Biochemist: What surface does this minibinder cover? The target is the large ribosomal RNA subunit accumulation protein YceD, from Alcaligenaceae.

The target sequence is: MDTSLYTLDTLAFTRLGEQRAGELTVSQLSRATEGLPSQKDQVFTWSAQGRVDSTGRAFIHLKIDGYMMLSCQRCMKPMQWPVQVDNHLEVVTTEAELDLDEEDVEGPDRILASTRFDLFELIEDEIILALPYVARHDECPSLPEGYPQEDEPDFTSDKPNPFAVLSKLKKP

The starting binder is: QKYLIRLVLYYFEKFEKSKGAGEDVPALFNSFLEKIRQAKSEAELEKVKQEIKKKLRRMSWKYRQ

Predicted structure:
């Protein structure tokens, strides 16, 4: 993997209006593919565009396009899940700016300026976050004819016990 | 939601290894996991996901230095 392609000086990138783009194979996404069915060696395309708006605010416009193979939770057969990310990250220069409107979930994602920002980690995070809470076909090809296709998902079956998870995360 | 949990655990391990981590890192990450556990709909989970995502972006700078 070419690490220089995925390392950004965020202030230069945004102020100069730079753009980067590339492809990555799904096999490079070790975090996103963990626990998933076999993938098809598919390729994600991505682009990052730096810009500064009319008020002087700096942004990185990130776009990602591809798909993941998931297991349908109803029929257990593989399914393609499209991943299409279009996100804007605001680059700020002070910690105080990071904290502005912290509770506003509709505001832009903010990152602090860095001369060596890890773009690959960001791309993989966005792919992971684009995966569905429940993966199911619209109509499962392997279910008997007449079988209901719209069951209510069970959001409780895979939830961790917070205290048990914390014990795994404690330092020795 | 299992994908969100794995992302949270990845960052917990990363931030816990940082020597600049505050004492509240385990408590903060437990609150993330509890919010995930308490979500009862896709809409609630999406809101929790966006909240956690924004908080993790803030923390990445603070604890990577």
């Amino acid at each position: 993997m070419d690490t220089s392609l995925y390392t950004l000086d965020t202030l230069a990138f945004t102020r100069l209006g730079e753009q980067r783009a590339g492809e990555l194979t799904v096999s490079q996404l070790s975090r996103a593919t963990e626990g998933l069915p076999s993938q098809k060696d598919q390729v994600f395309t991505w682009s990052a565009q730096g810009r500064v708006d009319s008020t002087g605010r700096a942004f990185i416009h990130l776009k990602i396009d591809g798909y993941m193979m998931l297991s349908c939770q109803r029929c257990m057969k593989p399914m393609q899940w499209p991943v299409q990310v279009d996100n804007h990250l605001e680059v700020v220069t002070t910690e105080a700016e990071l904290d502005l409107d912290e509770e506003d979930v509709e505001g832009p994602d903010r990152i602090l300026a860095s001369t060596r920002f890890d773009l690959f980690e960001l791309i993989e995070d966005e792919i992971i976050l684009a995966l569905p809470y429940v993966a199911r076909h619209d109509e499962c090809p392997s279910l008997p004819e007449g079988y209901p296709q719209e069951d209510e998902p069970d959001f409780t079956s895979d939830k961790p016990n917070p205290f048990a998870v914390l014990s795994k995360l404690k330092k020795p | 939601q299992k994908y969100l949990i794995r992302l949270v655990l990845y960052y917990f391990e990363k931030f816990e290894k940082s020597k600049g981590a505050g004492e509240d890192v385990p408590a903060l990450f437990n609150s993330f996991l509890e919010k995930i556990r308490q979500a009862k709909s896709e809409a609630e989970l999406e809101k929790v996901k966006q909240e956690i995502k924004k908080k993790l972006r803030r923390m990445s700078w603070k604890y990577r230095q």

Structural biologist: The binder's three helices cover an acidic stretch of the target from E95 to E126, a hydrophobic patch around L129 and Y133, and a tail carrying V165, L166 and L169. All structures and outcomes here are computed predictions rather than measured results. Substitutions are always in the binder, and the partners a binder residue touches are the target's.

Biochemist: Each round builds on the incumbent, the best design so far. How do L9Y, R58Y and K62M fare against the start?

Structural biologist: R58 lies against L98 and forms salt bridges with D99 and E102, while L9 grazes V165 and K62 grazes E95. The trio ranks worse. Y9 rests on V165, M62 stays marginal, and Y58 meets E95, L98 and D99 without salt bridges. Losing charge beside that acidic cluster may be the cost.

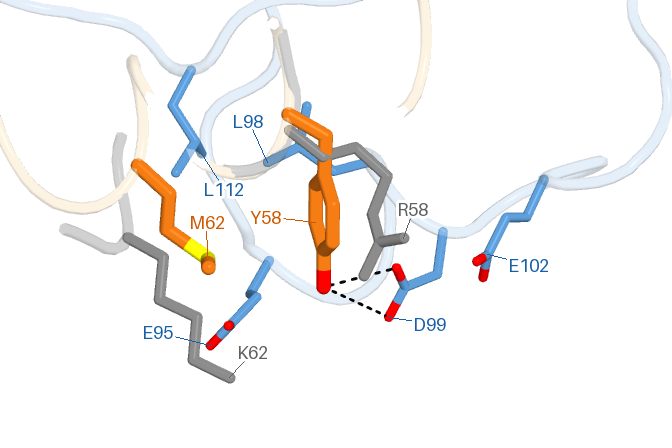
R58Y and K62M near target E95, D99 and E102, with old side chains gray, new ones orange and target residues blue. The close-ups each come from a single predicted structure, whose polar contacts are dashed; the text goes by what most predictions agree on, which may be fewer bonds.

Biochemist: What about R6A, L9K and K14Q?

Structural biologist: In helix 1, R6 hydrogen-bonds to the backbone of target E34, L9 skims V165, and K14 pairs with E121. This design comes out far behind in the prediction. No reliable pose emerges, so I can only suspect the loss of polar anchors or the new charge near the hydrophobic tail.

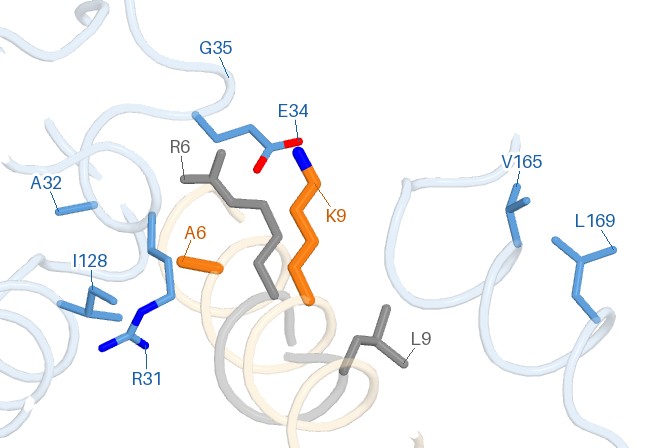
R6A and L9K with target E34, V165 and L169.

Biochemist: And Y3W, L4K and R37Y?

Structural biologist: Y3 sits against target L36 and L131, L4 brushes L129, and R37 contacts K159 and P162. The predicted effect is negative. The binder shifts: W3 lies along P153 to F155, K4 grazes that stretch, and Y37 meets D158 and P160. Tryptophan may be too bulky for the original site, though nothing isolates it.

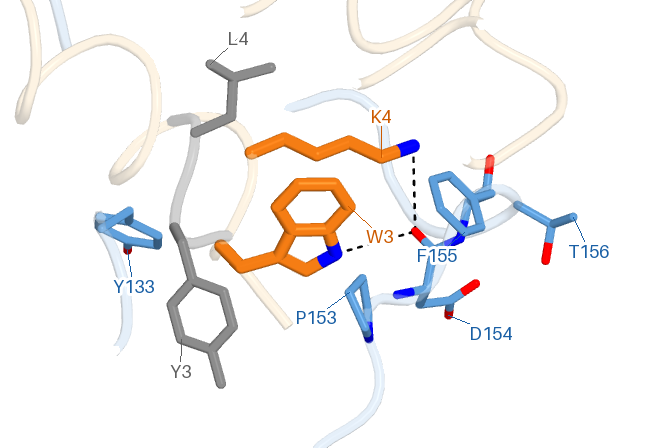
Y3W and L4K near target P153 to F155, with the old binder overlaid on the new pose.

Biochemist: What does Y3H do alone?

Structural biologist: It replaces that same tyrosine against target L36 and L131. The result is superior by the score and becomes the incumbent. H3 keeps both partners, and binder Y10 gains packing against E121. Perhaps the smaller ring lets helix 1 settle more comfortably.

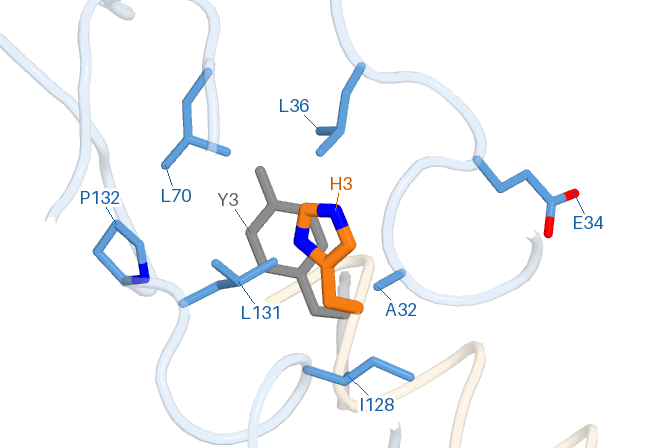
Y3H beside target L36, I128 and L131.

Biochemist: How about L9K, I36K and E42S?

Structural biologist: Here L9 touches L169, the I36 backbone bonds to K159, and E42 leans on F155. The set is predicted to be severely damaging. The pose moves, K36 hydrogen-bonds to Y133, and neither K9 nor S42 holds a partner. L9K now features in two large losses, suggesting lysine suits the tail poorly, but it never appears alone.

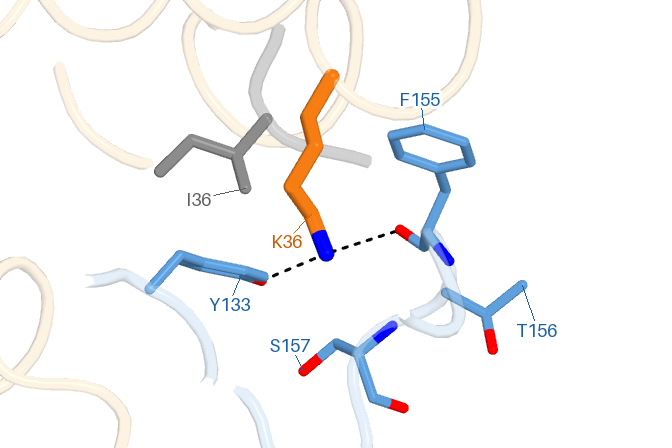
I36K near target Y133 and F155, with the old binder overlaid on the new pose.

Biochemist: What happens with L7Y and Q50K?

Structural biologist: L7 nestles against D125, I128 and L129, while Q50 in helix 3 has no stable partner. The pair ranks better and is carried forward. Y7 covers D125 and L129, and K50 forms a salt bridge with E106. Either could help: tyrosine suits a partly polar surface, and lysine complements an acidic loop.

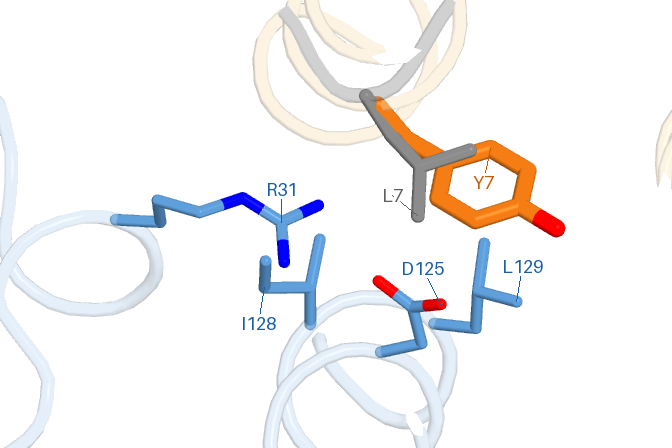
L7Y beside target D125, I128 and L129.

Biochemist: And Q1P with R64S, at the binder's ends?

Structural biologist: Q1 hydrogen-bonds to the backbones of Y133 and F155, whereas R64 has no lasting contact. This comes out ahead in the prediction, so both stay. P1 rests against Y133, D158 and K159, and S64 remains free. A rigid ring may fit well there, but the credit can't be divided.

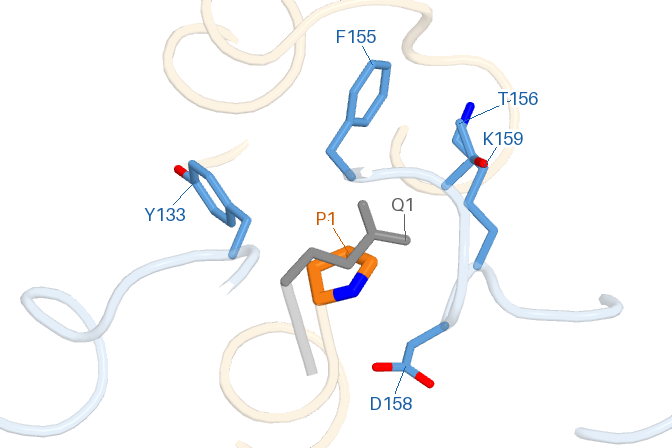
Q1P among target Y133, D158 and K159.

Biochemist: What does K40R do?

Structural biologist: K40, in a loop, only brushes F155 and K159. The substitution is predicted to be tolerated, ranking about level, and the incumbent stands. R40 just grazes K159, consistent with a conservative swap at the rim.

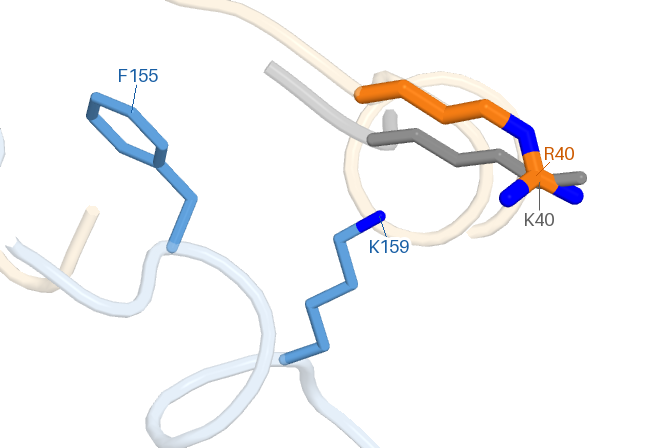
K40R near target F155 and K159.

Biochemist: Suppose K40R comes with L56I and K62R?

Structural biologist: K40 is peripheral, and neither L56 nor K62 steadily touches the target. The combination is predicted to be advantageous, and all three enter the incumbent. R62 makes a salt bridge with E95, while R40 stays marginal and I56 has no partner. Since K40R alone changes little, that bridge is a plausible cause, though I56 could contribute indirectly.

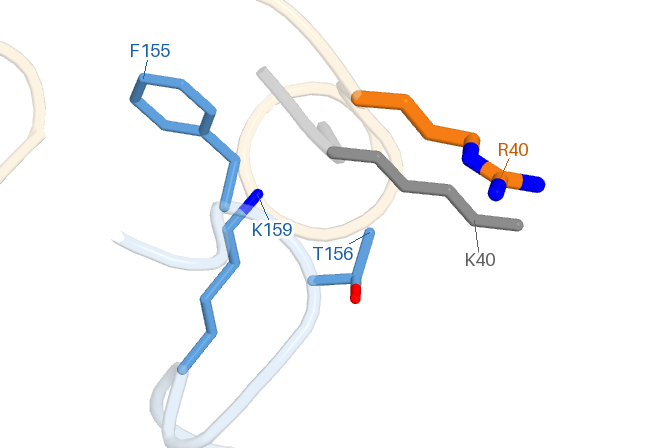
K40R with target F155, T156 and K159.

Biochemist: What about Y11E?

Structural biologist: Y11 lies against E121 and D125, hydrogen-bonding to both. The variant ranks far worse. E11 puts a negative charge beside those carboxylates, so repulsion probably compounds the loss of the ring and its bonds.

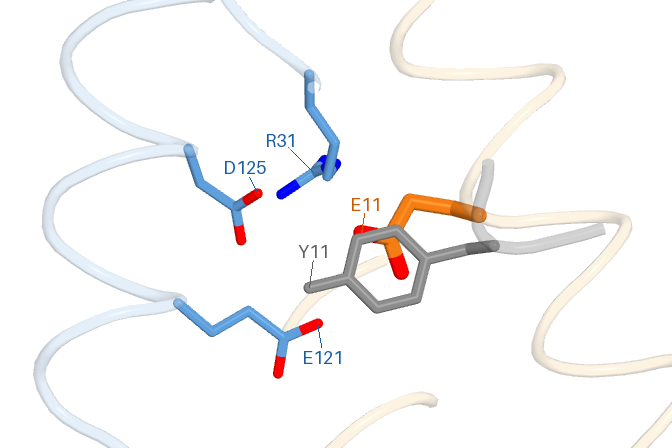
Y11E beside target E121 and D125.

Biochemist: And K50N with W61F?

Structural biologist: K50 now touches V105 and bonds to the G107 backbone. W61 covers E95 and L112 and bonds to the A113 backbone. The pair is inferior by the score. N50 hardly reaches V105, and F61 keeps the packing but lacks tryptophan's hydrogen-bond donor. Either lost backbone bond could matter.

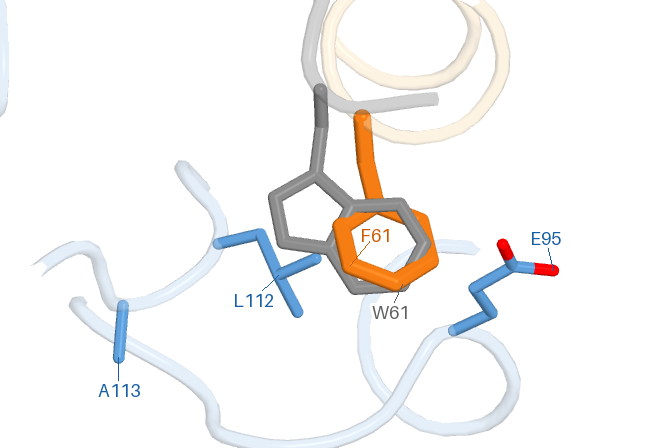
W61F with target E95, L112 and A113.

Biochemist: How do A39G and K47R fare?

Structural biologist: The A39 backbone bonds to K159, and K47 rests on V105. The substitutions come out behind in the prediction. Both contacts survive, so they don't explain it. Glycine may loosen the loop, and elsewhere R6 loses its bonds to the backbones of target R31 and A32.

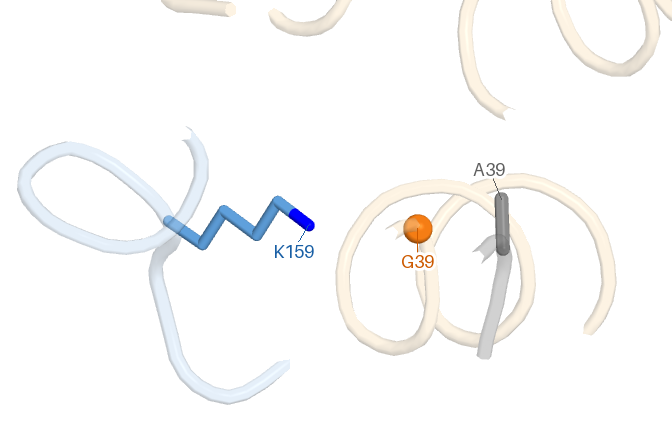
A39G beside target K159.

Biochemist: What of E34Y, A39H and R62I?

Structural biologist: Binder E34 skims P162, A39 holds K159 through its backbone, and R62 pairs with E95. The predicted effect of replacing them is negative. Y34 and H39 find no steady partner, and I62 only grazes E95. Losing the salt bridge or the loop's bond may be responsible.

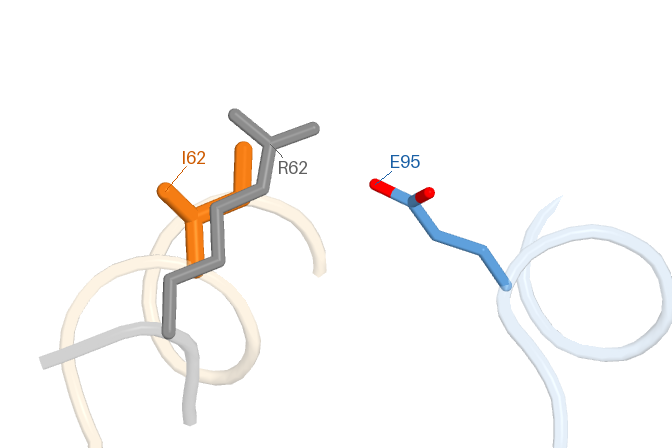
R62I beside target E95.

Biochemist: And F12L with E42K?

Structural biologist: F12 lies on L166 and L169, and E42 on Y133 and F155. The design ranks about the same, so neither is adopted. L12 touches V165 and K168 instead, K42 makes only glancing contact, and binder E13 gains a salt bridge with K168. New tail contacts may offset the losses.

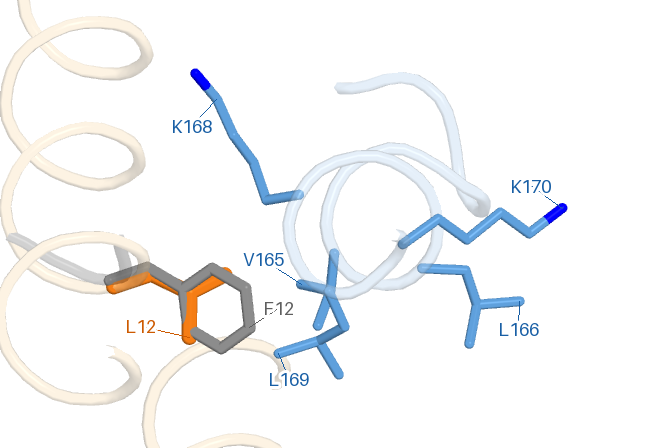
F12L among target V165, L166, K168 and L169.

Biochemist: What follows from Y7H, N30R and A39M?

Structural biologist: Y7 covers D125 and L129, N30 touches L166, and A39 bonds to K159. The result is greatly inferior by the score. H7 keeps its partners, R30 nearly leaves L166, and M39 retains the bond while reaching Y133. A smaller ring or looser tail packing may hurt, but these contacts hardly explain so large a drop.

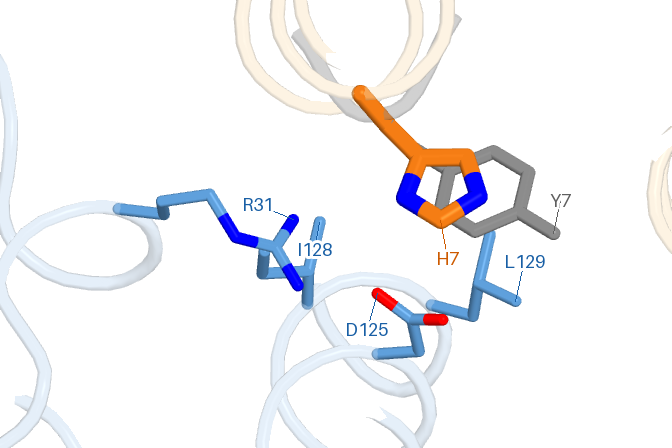
Y7H beside target D125 and L129.

Biochemist: How does I5W do?

Structural biologist: I5 sits against P160. The substitution is predicted to be damaging. W5 spreads over D158, K159 and P160, but R6 loses its bonds to target R31 and A32, and binder L33 leaves V165. The extra bulk seems to disturb contacts elsewhere.

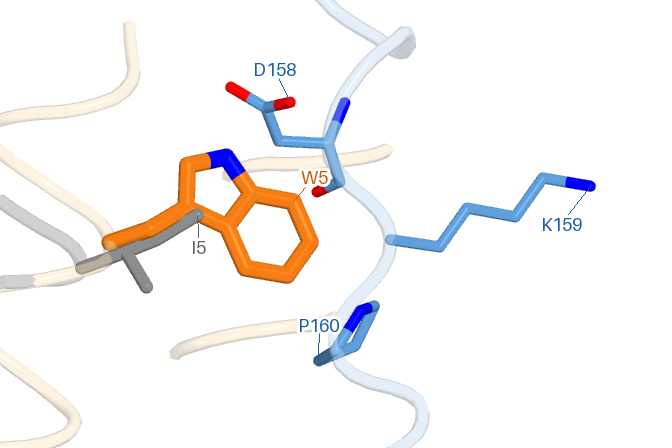
I5W with target D158, K159 and P160.

Biochemist: What about L33G and A39K?

Structural biologist: L33, in helix 2, fits against P162, V165 and L166, and A39 has its bond to K159. This ranks worse. G33 only brushes N161 and F163, and K39 loses the bond, skimming F155 and T156. Glycine removes hydrophobic surface and may weaken the helix, although either substitution could contribute.

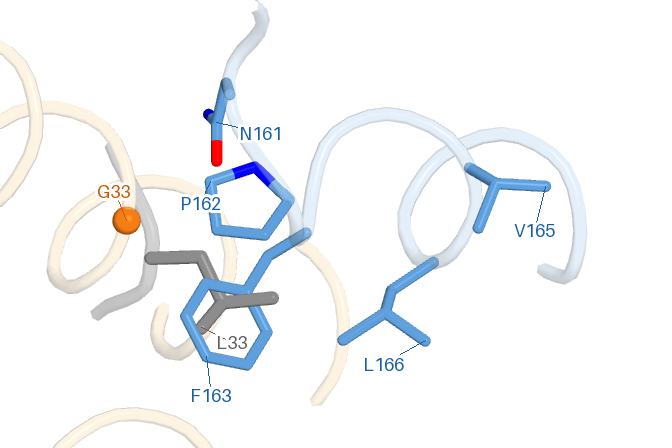
L33G near target P162, F163, V165 and L166.

Biochemist: And Y10F, K14R and K49Y?

Structural biologist: Y10 touches target R31 and hydrogen-bonds to E121, K14 pairs with E121, and K49 bonds to the L129 backbone. The predicted effect is strongly negative. In a different pose, F10 has no stable contact, R14 keeps the salt bridge but approaches the target's positive R31, and Y49 lies on Y133. Lost hydrogen bonds and repulsion are both plausible causes.

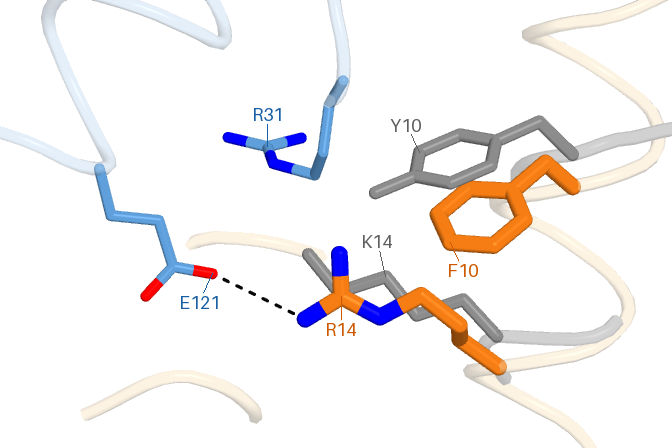
K14R and Y10F near target R31 and E121, with the old binder overlaid on the new pose.

Biochemist: Which design is best overall?

Structural biologist: The incumbent from round nine, carrying Q1P, Y3H, L7Y, K40R, Q50K, L56I, K62R and R64S. It ranks far better than the start, and its interface is predicted with confidence.

Its sequence is: PKHLIRYVLYYFEKFEKSKGAGEDVPALFNSFLEKIRQARSEAELEKVKKEIKKKIRRMSWRYSQ

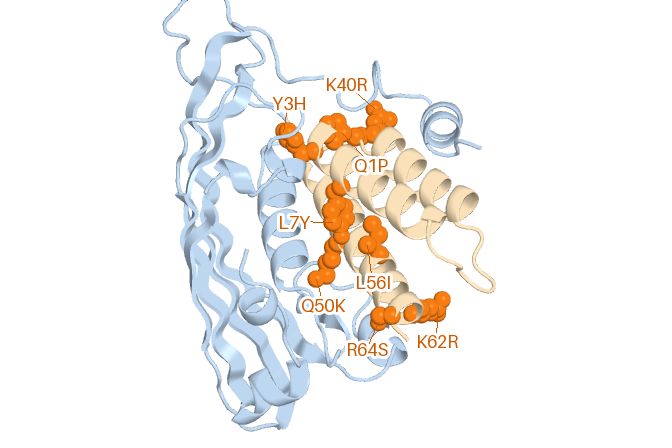
The final complex, with the target pale blue, the binder pale orange and side chains that differ from the start as orange spheres.

Biochemist: So what does this target want from a binder?

Structural biologist: The predictions favor positive side chains along helix 3, where K53, K54, R57, R58 and R62 face the target's acids. On helix 1, they favor tyrosines at 7, 10 and 11 and lysine at 14 around target E121 and D125, a compact histidine at 3 against L131, and R6 bonding to target backbone. Hydrophobic binder residues at 5, 9, 12 and 33 meet the tail, while K49, W61 and the A39 backbone add hydrogen bonds.

They most clearly disfavor negative charge at 11 and tryptophan's bulk at 5, each tested alone. More tentatively, because those substitutions come in groups, they argue against lysine at 9, glycine at 33, replacing A39, and removing the donors and charges that anchor the interface.